Student: How does a nanobody grip a surface where greasy side chains sit among acidic groups and exposed loop backbone, which need polar partners once water is displaced? The target is a transposase MuDR N-terminal domain-containing protein.

Target: MSSKLIFDFYYGEGNVRCGQNGVDLSEFKCMARGIARAAERSFEAVCNWLIRGFRIDPQTHGLTINAMVSREPIGYFWELMPIDCTDIWRRYVEMACERCWPLAILVHVYEKGNT

Starting nanobody: EVQLVESGGGLVQTGDSLRLSCAASGSISVYQFVAWFRQAPGKQRELVARVNRNGGTAYADFAKVRFTISRDTAKQTVYLQMSSLRPEDTAVYYCAVFLRAKIYWGQGTQVTVSS

Modelled complex:
């Protein structure tokens, strides 16, 4: 039965720290949100959903996301992996469910510059 | 503050069953995962099983058949049901939770399996 998956989105000011179990995001603010049918969504749909949720003006700001992952199937040492396309997003969701990972995503909002 | 209290350890014989309990000071539904780890003398601490906030489970290979992790959100308690215990299961068993990208440990409970 398909259900809503609860993700923790980390955001705001902070530094990514490296601790005993890998990535430590404790300096960031955290917002828990459910995404229905997360594995079926495109990366663009996830980004648009985040843009609305964080009240980002897409004409002046962009975002990047990095997910907490582990190299070992049953590991507990966490790293950040960039997610930048639908294939990577869907593989992340599938792997996180299969391996019972925390669903933790770091959201970085940046100001678009002139080029 | 996260506080975890394990119980249910002890001395048992090969083939016995044992249920470990871990009482949490807060609501376990907010943790990204709750888990059992173990550490035998002279060895590194290793994951036994975890259950994430969304109900998914993961087990180490040695535990897949013989051990079951579960939780009771009404009692704020996590269980590890161990069956067909073997001398190599002798270890200190630790309850752990993952909250805000950080892992928190209990004090551990000794399990000793005699031949």
């Amino acid at each position: 039965m398909s259900s809503k998956l609860i993700f923790d989105f980390y955001y705001g000011e902070g530094n990514v720290r490296c601790g005993q179990n890998g990535v430590d995001l404790s300096e960031f603010k955290c917002m828990a949100r459910g995404i229905a049918r997360a594995a079926e969504r495109s990366f663009e749909a996830v980004c648009n959903w985040l843009i609305r949720g964080f009240r980002i003006d897409p004409q002046t700001h962009g975002l990047t996301i990095n997910a907490m992952v582990s190299r070992e199937p049953i590991g507990y040492f966490w790293e950040l992996m960039p997610i930048d396309c639908t294939d990577i997003w869907r593989r992340y969701v599938e792997m996180a469910c299969e391996r019972c990972w925390p669903l933790a995503i770091l959201v970085h909002v940046y100001e678009k510059g002139n080029t | 503050e996260v506080q975890l209290v394990e119980s249910g350890g002890g001395l048992v014989q090969t083939g016995d069953s044992l249920r470990l309990s871990c009482a949490a000071s807060g609501s376990i539904s907010v943790y990204q995962f709750v888990a059992w780890f173990r550490q035998a003398p002279g060895k590194q601490r290793e994951l036994v099983a975890r259950v994430n906030r969304n109900g998914g489970t993961a087990y180490a290979d040695f535990a897949k058949v013989r051990f079951t992790i579960s939780r009771d959100t009404a009692k704020q308690t996590v269980y590890l049901q161990m069956s067909s215990l073997r001398p190599e299961d002798t270890a200190v068993y630790y309850c752990a939770v993952f909250l805000r990208a950080k892992i928190y440990w209990g004090q551990g409970t000794q399990v000793t399996v005699s031949s």

Tutor: It begins with CDR1 and CDR2 reaching the target's Asp8 strand and Cys100 loop, CDR3 lying near Tyr10 and Leu25, and framework residues covering Tyr76. Numbering is sequential along each chain, not by an antibody scheme. All the structures and binding effects we discuss are computed, not measured.

Student: What does R50F do in CDR2?

Tutor: It comes out far behind the starting design in the prediction. The binder's Arg50 hydrogen-bonds to the backbone of target Gly75, Arg99 and Cys100 and rests against Trp78. Phenylalanine cannot donate those bonds, a likely cause, though the mutant cannot be placed reliably.

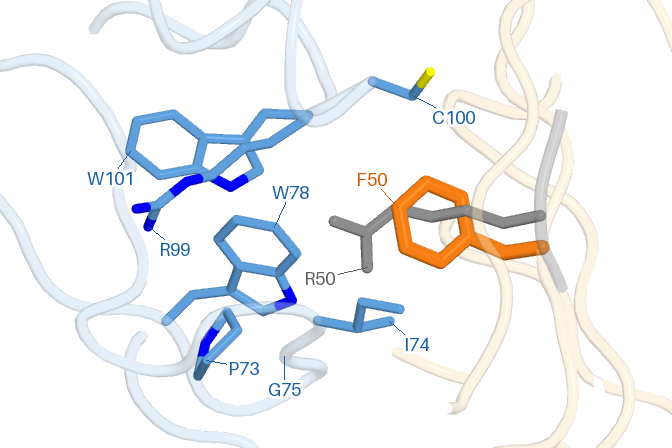
R50F near target Gly75, Trp78, Arg99 and Cys100, with the old side chain gray, the new one orange and target residues blue. Dashes in these pictures mark polar contacts in a single prediction; a bond that most other predictions lack is treated as absent in the text.

Student: And R53S?

Tutor: That is expected to hurt. The binder's Arg53 forms a salt bridge with target Asp8 and leans on Ile6. The mutant's binding geometry is uncertain, but a short, neutral serine probably replaces neither contact.

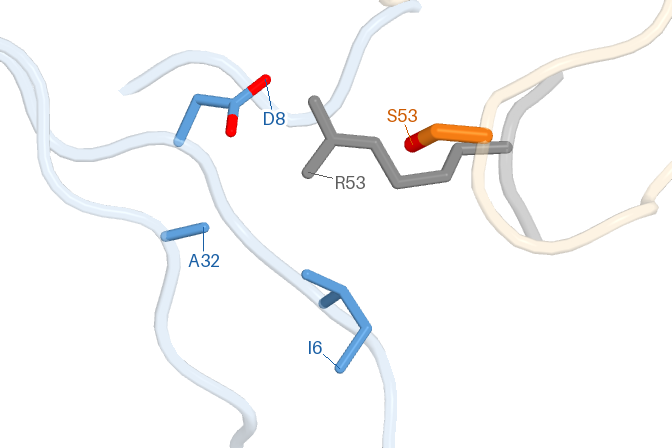
R53S beside target Ile6 and Asp8.

Student: How does A58T fare?

Tutor: It is a predicted loss. Threonine keeps alanine's contact with target Ile74 and adds a hydrogen bond to the Arg99 backbone, but the binder's Arg53 comes off target Ile6. The new bond may not repay that disturbance.

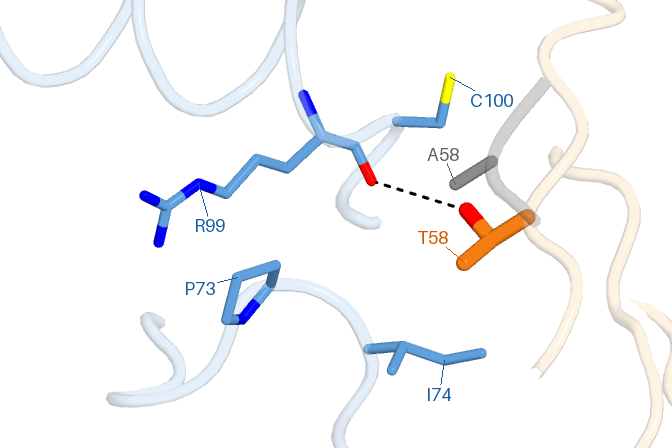
A58T with target Ile74 and Arg99.

Student: What about G56V?

Tutor: A predicted gain, so it becomes the running best. Glycine only grazes target Cys100, whereas valine nestles against both Cys97 and Cys100, and the binder's Asn52 gains a hydrogen bond to the backbone of target Trp101. A compact hydrophobic group seems to suit these sulfur-bearing side chains.

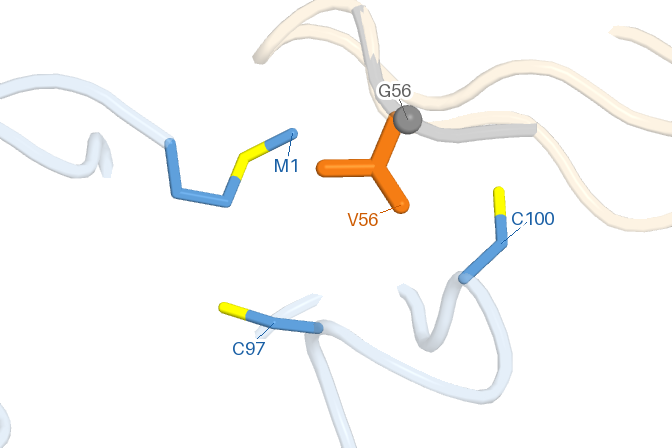
G56V beside target Cys97 and Cys100.

Student: Suppose F33H, N52D and R100K are added to that.

Tutor: The mutant comes out far behind in the prediction. Binder position 33 lets go of target Trp78, and position 52 of Cys100 and the Trp101 backbone. The new lysine trades arginine's bond to the target's Phe28 backbone for contact with Tyr10 and Ser26. No single substitution can take the blame.

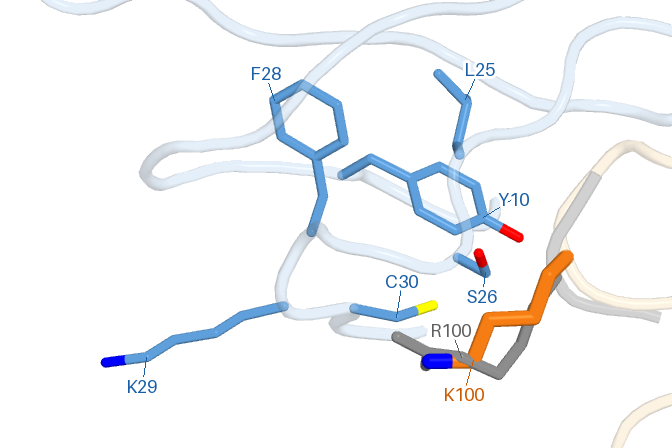
R100K near target Tyr10, Ser26 and Phe28.

Student: And Q32Y, Y59V and R100H together?

Tutor: They are predicted to be very harmful, and no dependable complex emerges. In the running best, binder Gln32 hydrogen-bonds to target Asp8 and Tyr10, binder Arg100 bonds to the target's Phe28 backbone, and binder Tyr59 hardly participates. Losing the glutamine's bonds could matter, but the effects are entangled.

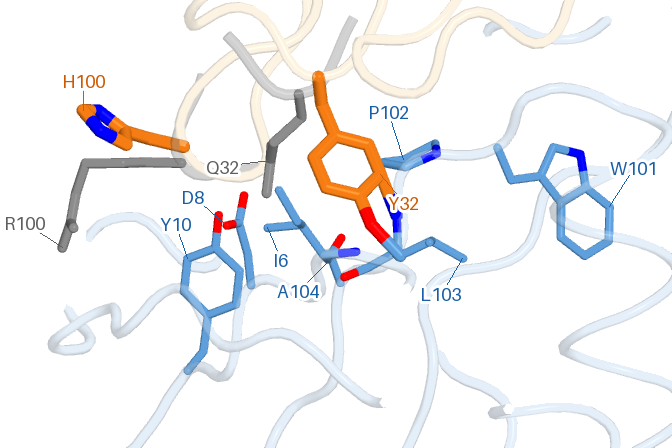
Q32Y and R100H with target Asp8, Tyr10 and Pro102.

Student: What does V51T do?

Tutor: It is expected to hurt. Valine and threonine both merely brush target Cys100, and binder Ala101 gains contact with target Tyr10, so the contacts do not explain the loss.

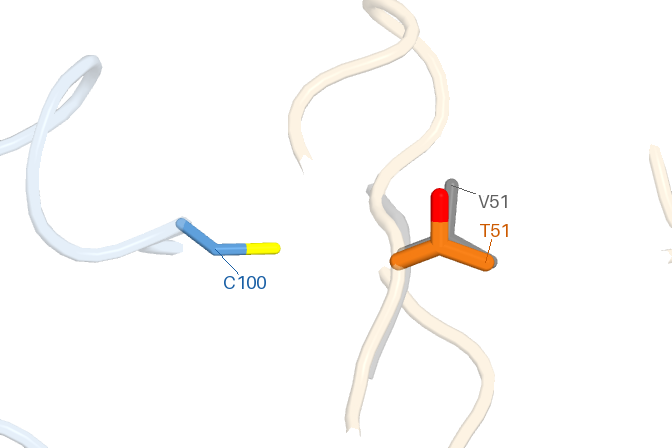
V51T near target Cys100.

Student: In CDR3, what comes of R100H, A101G and I103H?

Tutor: A large predicted gain, and all three join Val56 in the running best. Where arginine bonds to the target's Phe28 backbone, His100 hydrogen-bonds to target Tyr10, fits against Tyr10, Ser26 and Cys30, and pairs backbone to backbone with Leu25. Gly101 gives up alanine's bond to target Tyr10 and its packing with Leu25. His103 keeps isoleucine's contact with target Asn21, adds a hydrogen bond to it and reaches Tyr76. Histidine rings can both pack and hydrogen-bond, and glycine may let the loop settle, but the credit belongs to the set.

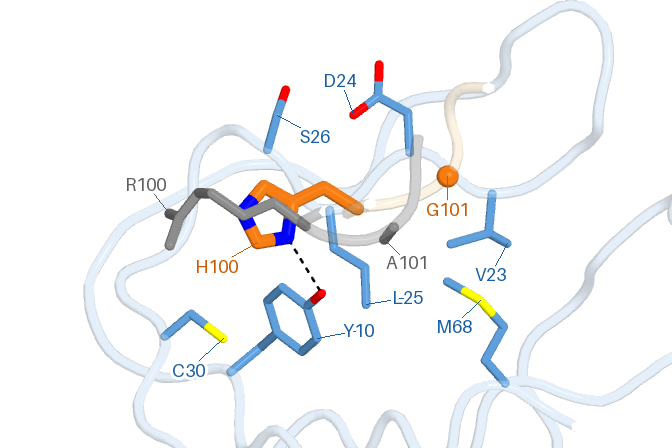
R100H and A101G among target Tyr10, Leu25, Ser26 and Cys30.

Student: What happens with F98W?

Tutor: It comes out behind in the prediction. Either ring lies against target Met68, Trp78 and Pro102. Tryptophan's extra bulk finds no new partner and may fit less comfortably, though the contacts show no cause.

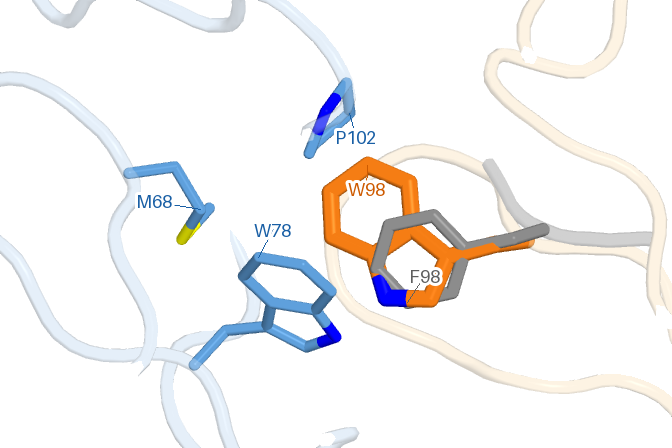
F98W against target Met68, Trp78 and Pro102.

Student: And G101P?

Tutor: A predicted loss. Unlike the lightly touching glycine, proline presses on target Asp24 and Ser26, and its backbone bonds to Asn21. However, binder Phe33 and Arg50 both lose target Trp78, and the phenylalanine also loses Pro102. A stiffer loop may gain local contacts by shifting the rest of the interface.

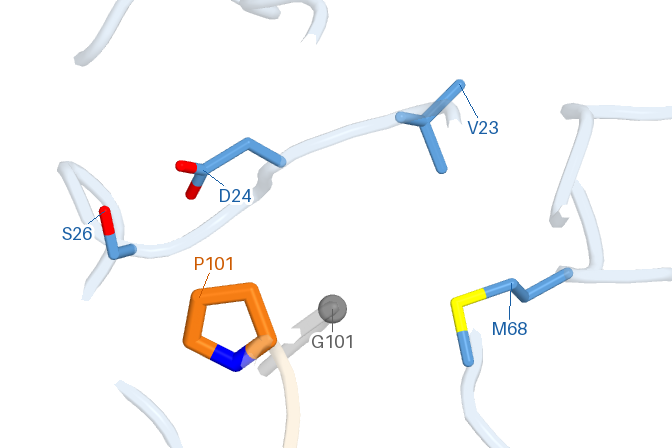
G101P near target Asp24 and Ser26.

Student: Back in CDR2, how about N52R?

Tutor: It is expected to hurt badly. Arginine still touches target Cys100 and reaches Leu103, but lacks asparagine's bond to the Trp101 backbone. The binder's Asn54 also loses its hold on target Leu5 and Ile6, suggesting that the long side chain displaces the loop.

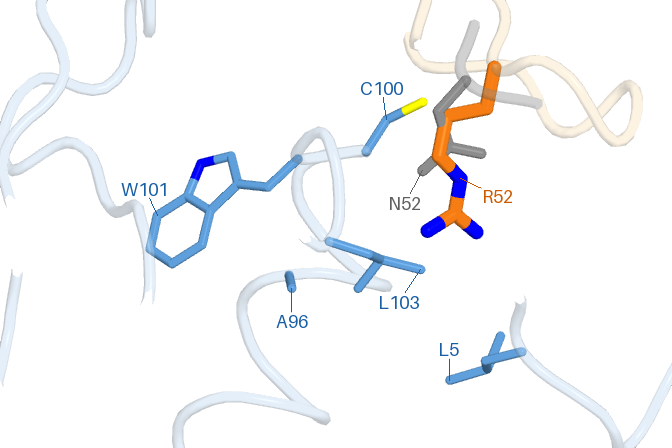
N52R with target Leu5, Cys100, Trp101 and Leu103.

Student: What about combining R53H, Y59A and F98V?

Tutor: That brings a large predicted loss. His53 contacts target Ile6 but lacks the salt bridge to Asp8, and binder Gln32 loses that aspartate too. Val98 no longer holds the target's Met68, Trp78 and Pro102 patch, while binder position 59 stays peripheral. Lost charge pairing and lost hydrophobic burial could both contribute.

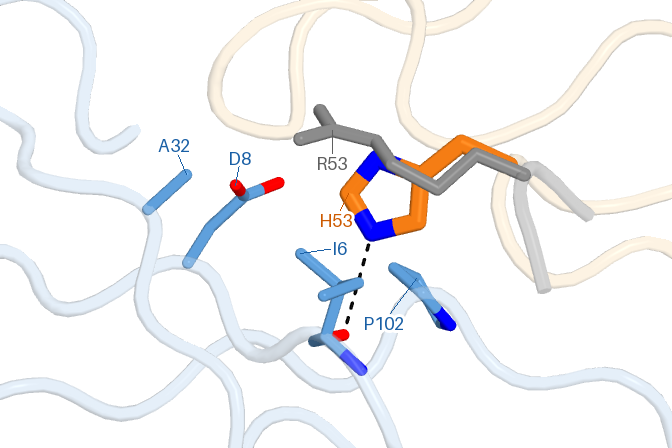
R53H beside target Ile6 and Asp8.

Student: And K102R?

Tutor: It is predicted to be harmless but no better, so lysine stays. Arginine turns a glancing contact with target Asp24 into a salt bridge. Perhaps the cost of taking those charges out of water cancels their attraction.

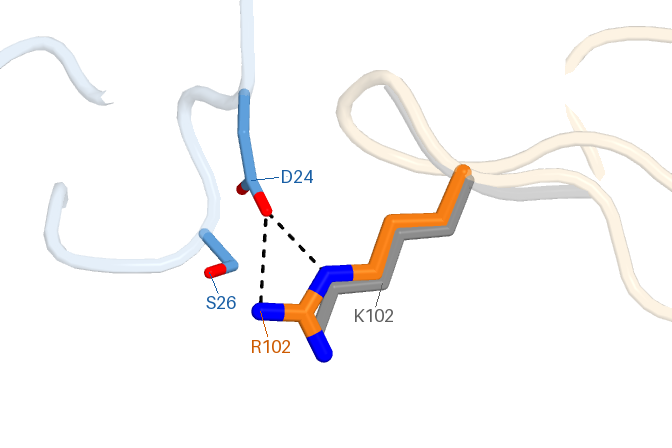
K102R near target Asp24 and Ser26.

Student: How do Q32D, N54Q and H103I fare?

Tutor: Far behind in the prediction. Binder Asp32 puts a negative charge beside target Asp8, where glutamine offers a hydrogen bond. Gln54 loses asparagine's bond to the target's Ile6 backbone, and Ile103 loses histidine's bond to target Asn21. Repulsion is plausible, but it cannot be separated from the other changes.

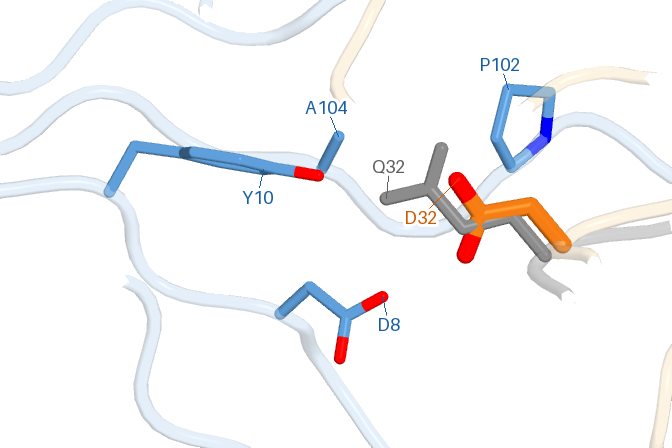
Q32D with target Asp8, Tyr10 and Pro102.

Student: What does F33Y do?

Tutor: It is predicted to be helpful and joins the running best. Tyrosine preserves the ring's packing against target Trp78 and Pro102 and adds a hydrogen bond to Trp78. The gain probably comes from adding a hydroxyl without sacrificing an existing contact.

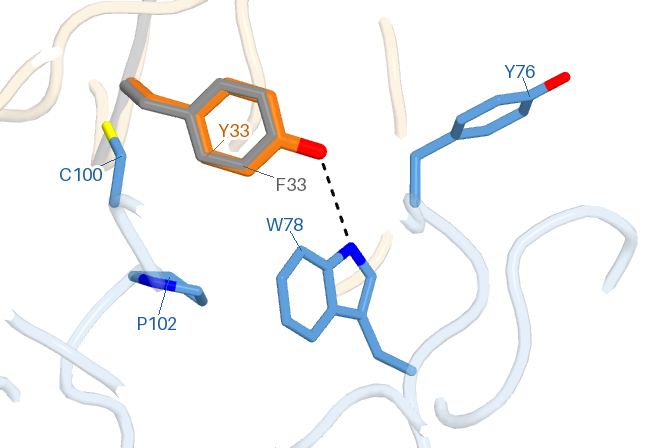
F33Y against target Trp78 and Pro102.

Student: And Y59Q?

Tutor: It comes out about level in the prediction, and tyrosine is kept. Both side chains only skim target Ile74, so little seems to be at stake.

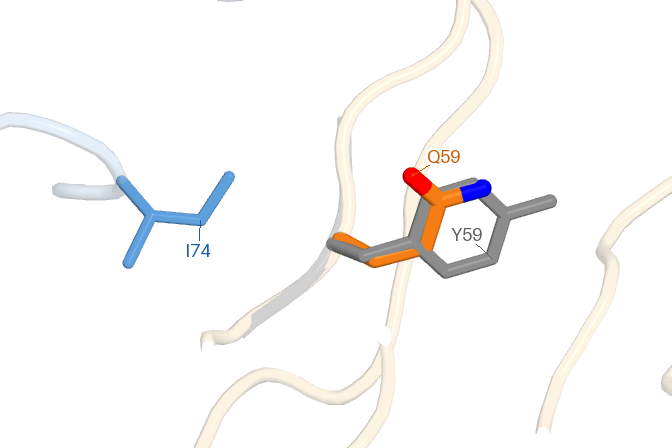
Y59Q near target Ile74.

Student: What of Y33R, R50W and N54M?

Tutor: A large predicted loss, with no trustworthy placement of the binder. The replaced side chains hydrogen-bond to target Trp78 and to the backbone of Gly75, Arg99, Cys100 and Ile6. The result agrees with R50F, although any of these substitutions could contribute.

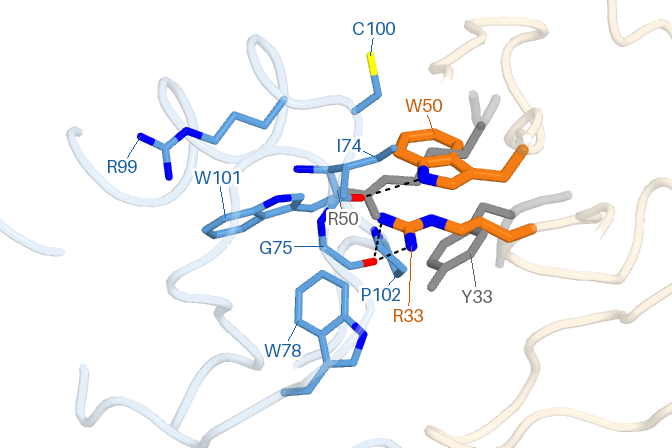
R50W and Y33R among target Gly75, Trp78, Cys100 and Pro102.

Student: And G101Y?

Tutor: It is predicted to be very harmful. Tyrosine lies against target Asp24 and Ser26, but binder His100 loses its backbone bond to target Leu25 and its contact with Ser26, and binder Lys102 leaves target Asp24. As with proline, replacing the sparsely contacting glycine appears to disrupt better interactions.

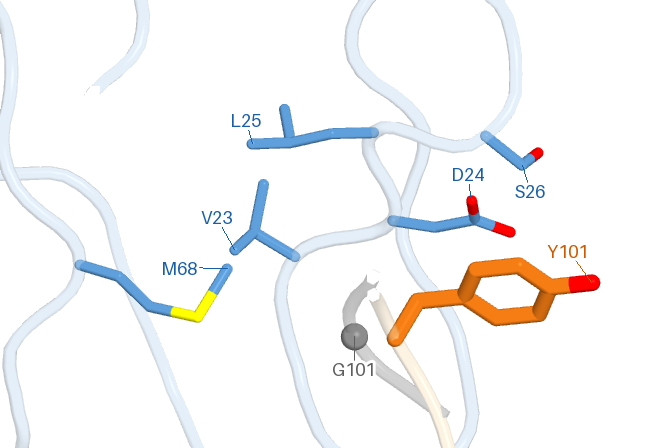
G101Y near target Asp24, Leu25 and Ser26.

Student: Which design is best overall?

Tutor: The one carrying F33Y, G56V, R100H, A101G and I103H. It comes out far ahead of the start in the prediction, with a confidently modelled interface.

Final nanobody: EVQLVESGGGLVQTGDSLRLSCAASGSISVYQYVAWFRQAPGKQRELVARVNRNGVTAYADFAKVRFTISRDTAKQTVYLQMSSLRPEDTAVYYCAVFLHGKHYWGQGTQVTVSS

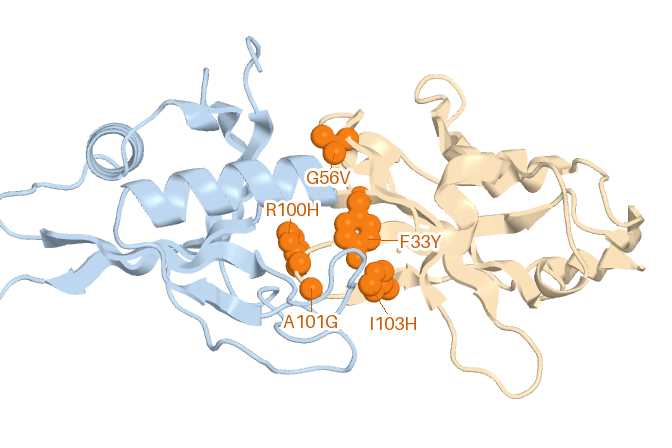
The final complex, with the target pale blue, the binder pale orange and side chains that differ from the start as orange spheres.

Student: So what does this target want from a binder?

Tutor: The predictions favor hydrogen-bond donors for its exposed backbone, supplied by binder Arg50 and the short amides Asn52 and Asn54. Target Asp8 is best met by the binder's positive Arg53 and neutral Gln32. The target's Trp78 and Pro102 patch suits the rings of binder Tyr33 and Phe98, and its cysteines suit a compact Val56. In CDR3, the favored combination is His100 and His103 with glycine at 101. Framework Phe37, Arg45 and Leu47 contact target Tyr76, though no mutant tests them.

The predictions argue against an aromatic at binder position 50, arginine at 52, extra bulk at 98, bulk or rigidity at 101, threonine at 51 or 58, and probably an acid facing target Asp8. They favor new contacts mainly when the rest of the interface stays intact.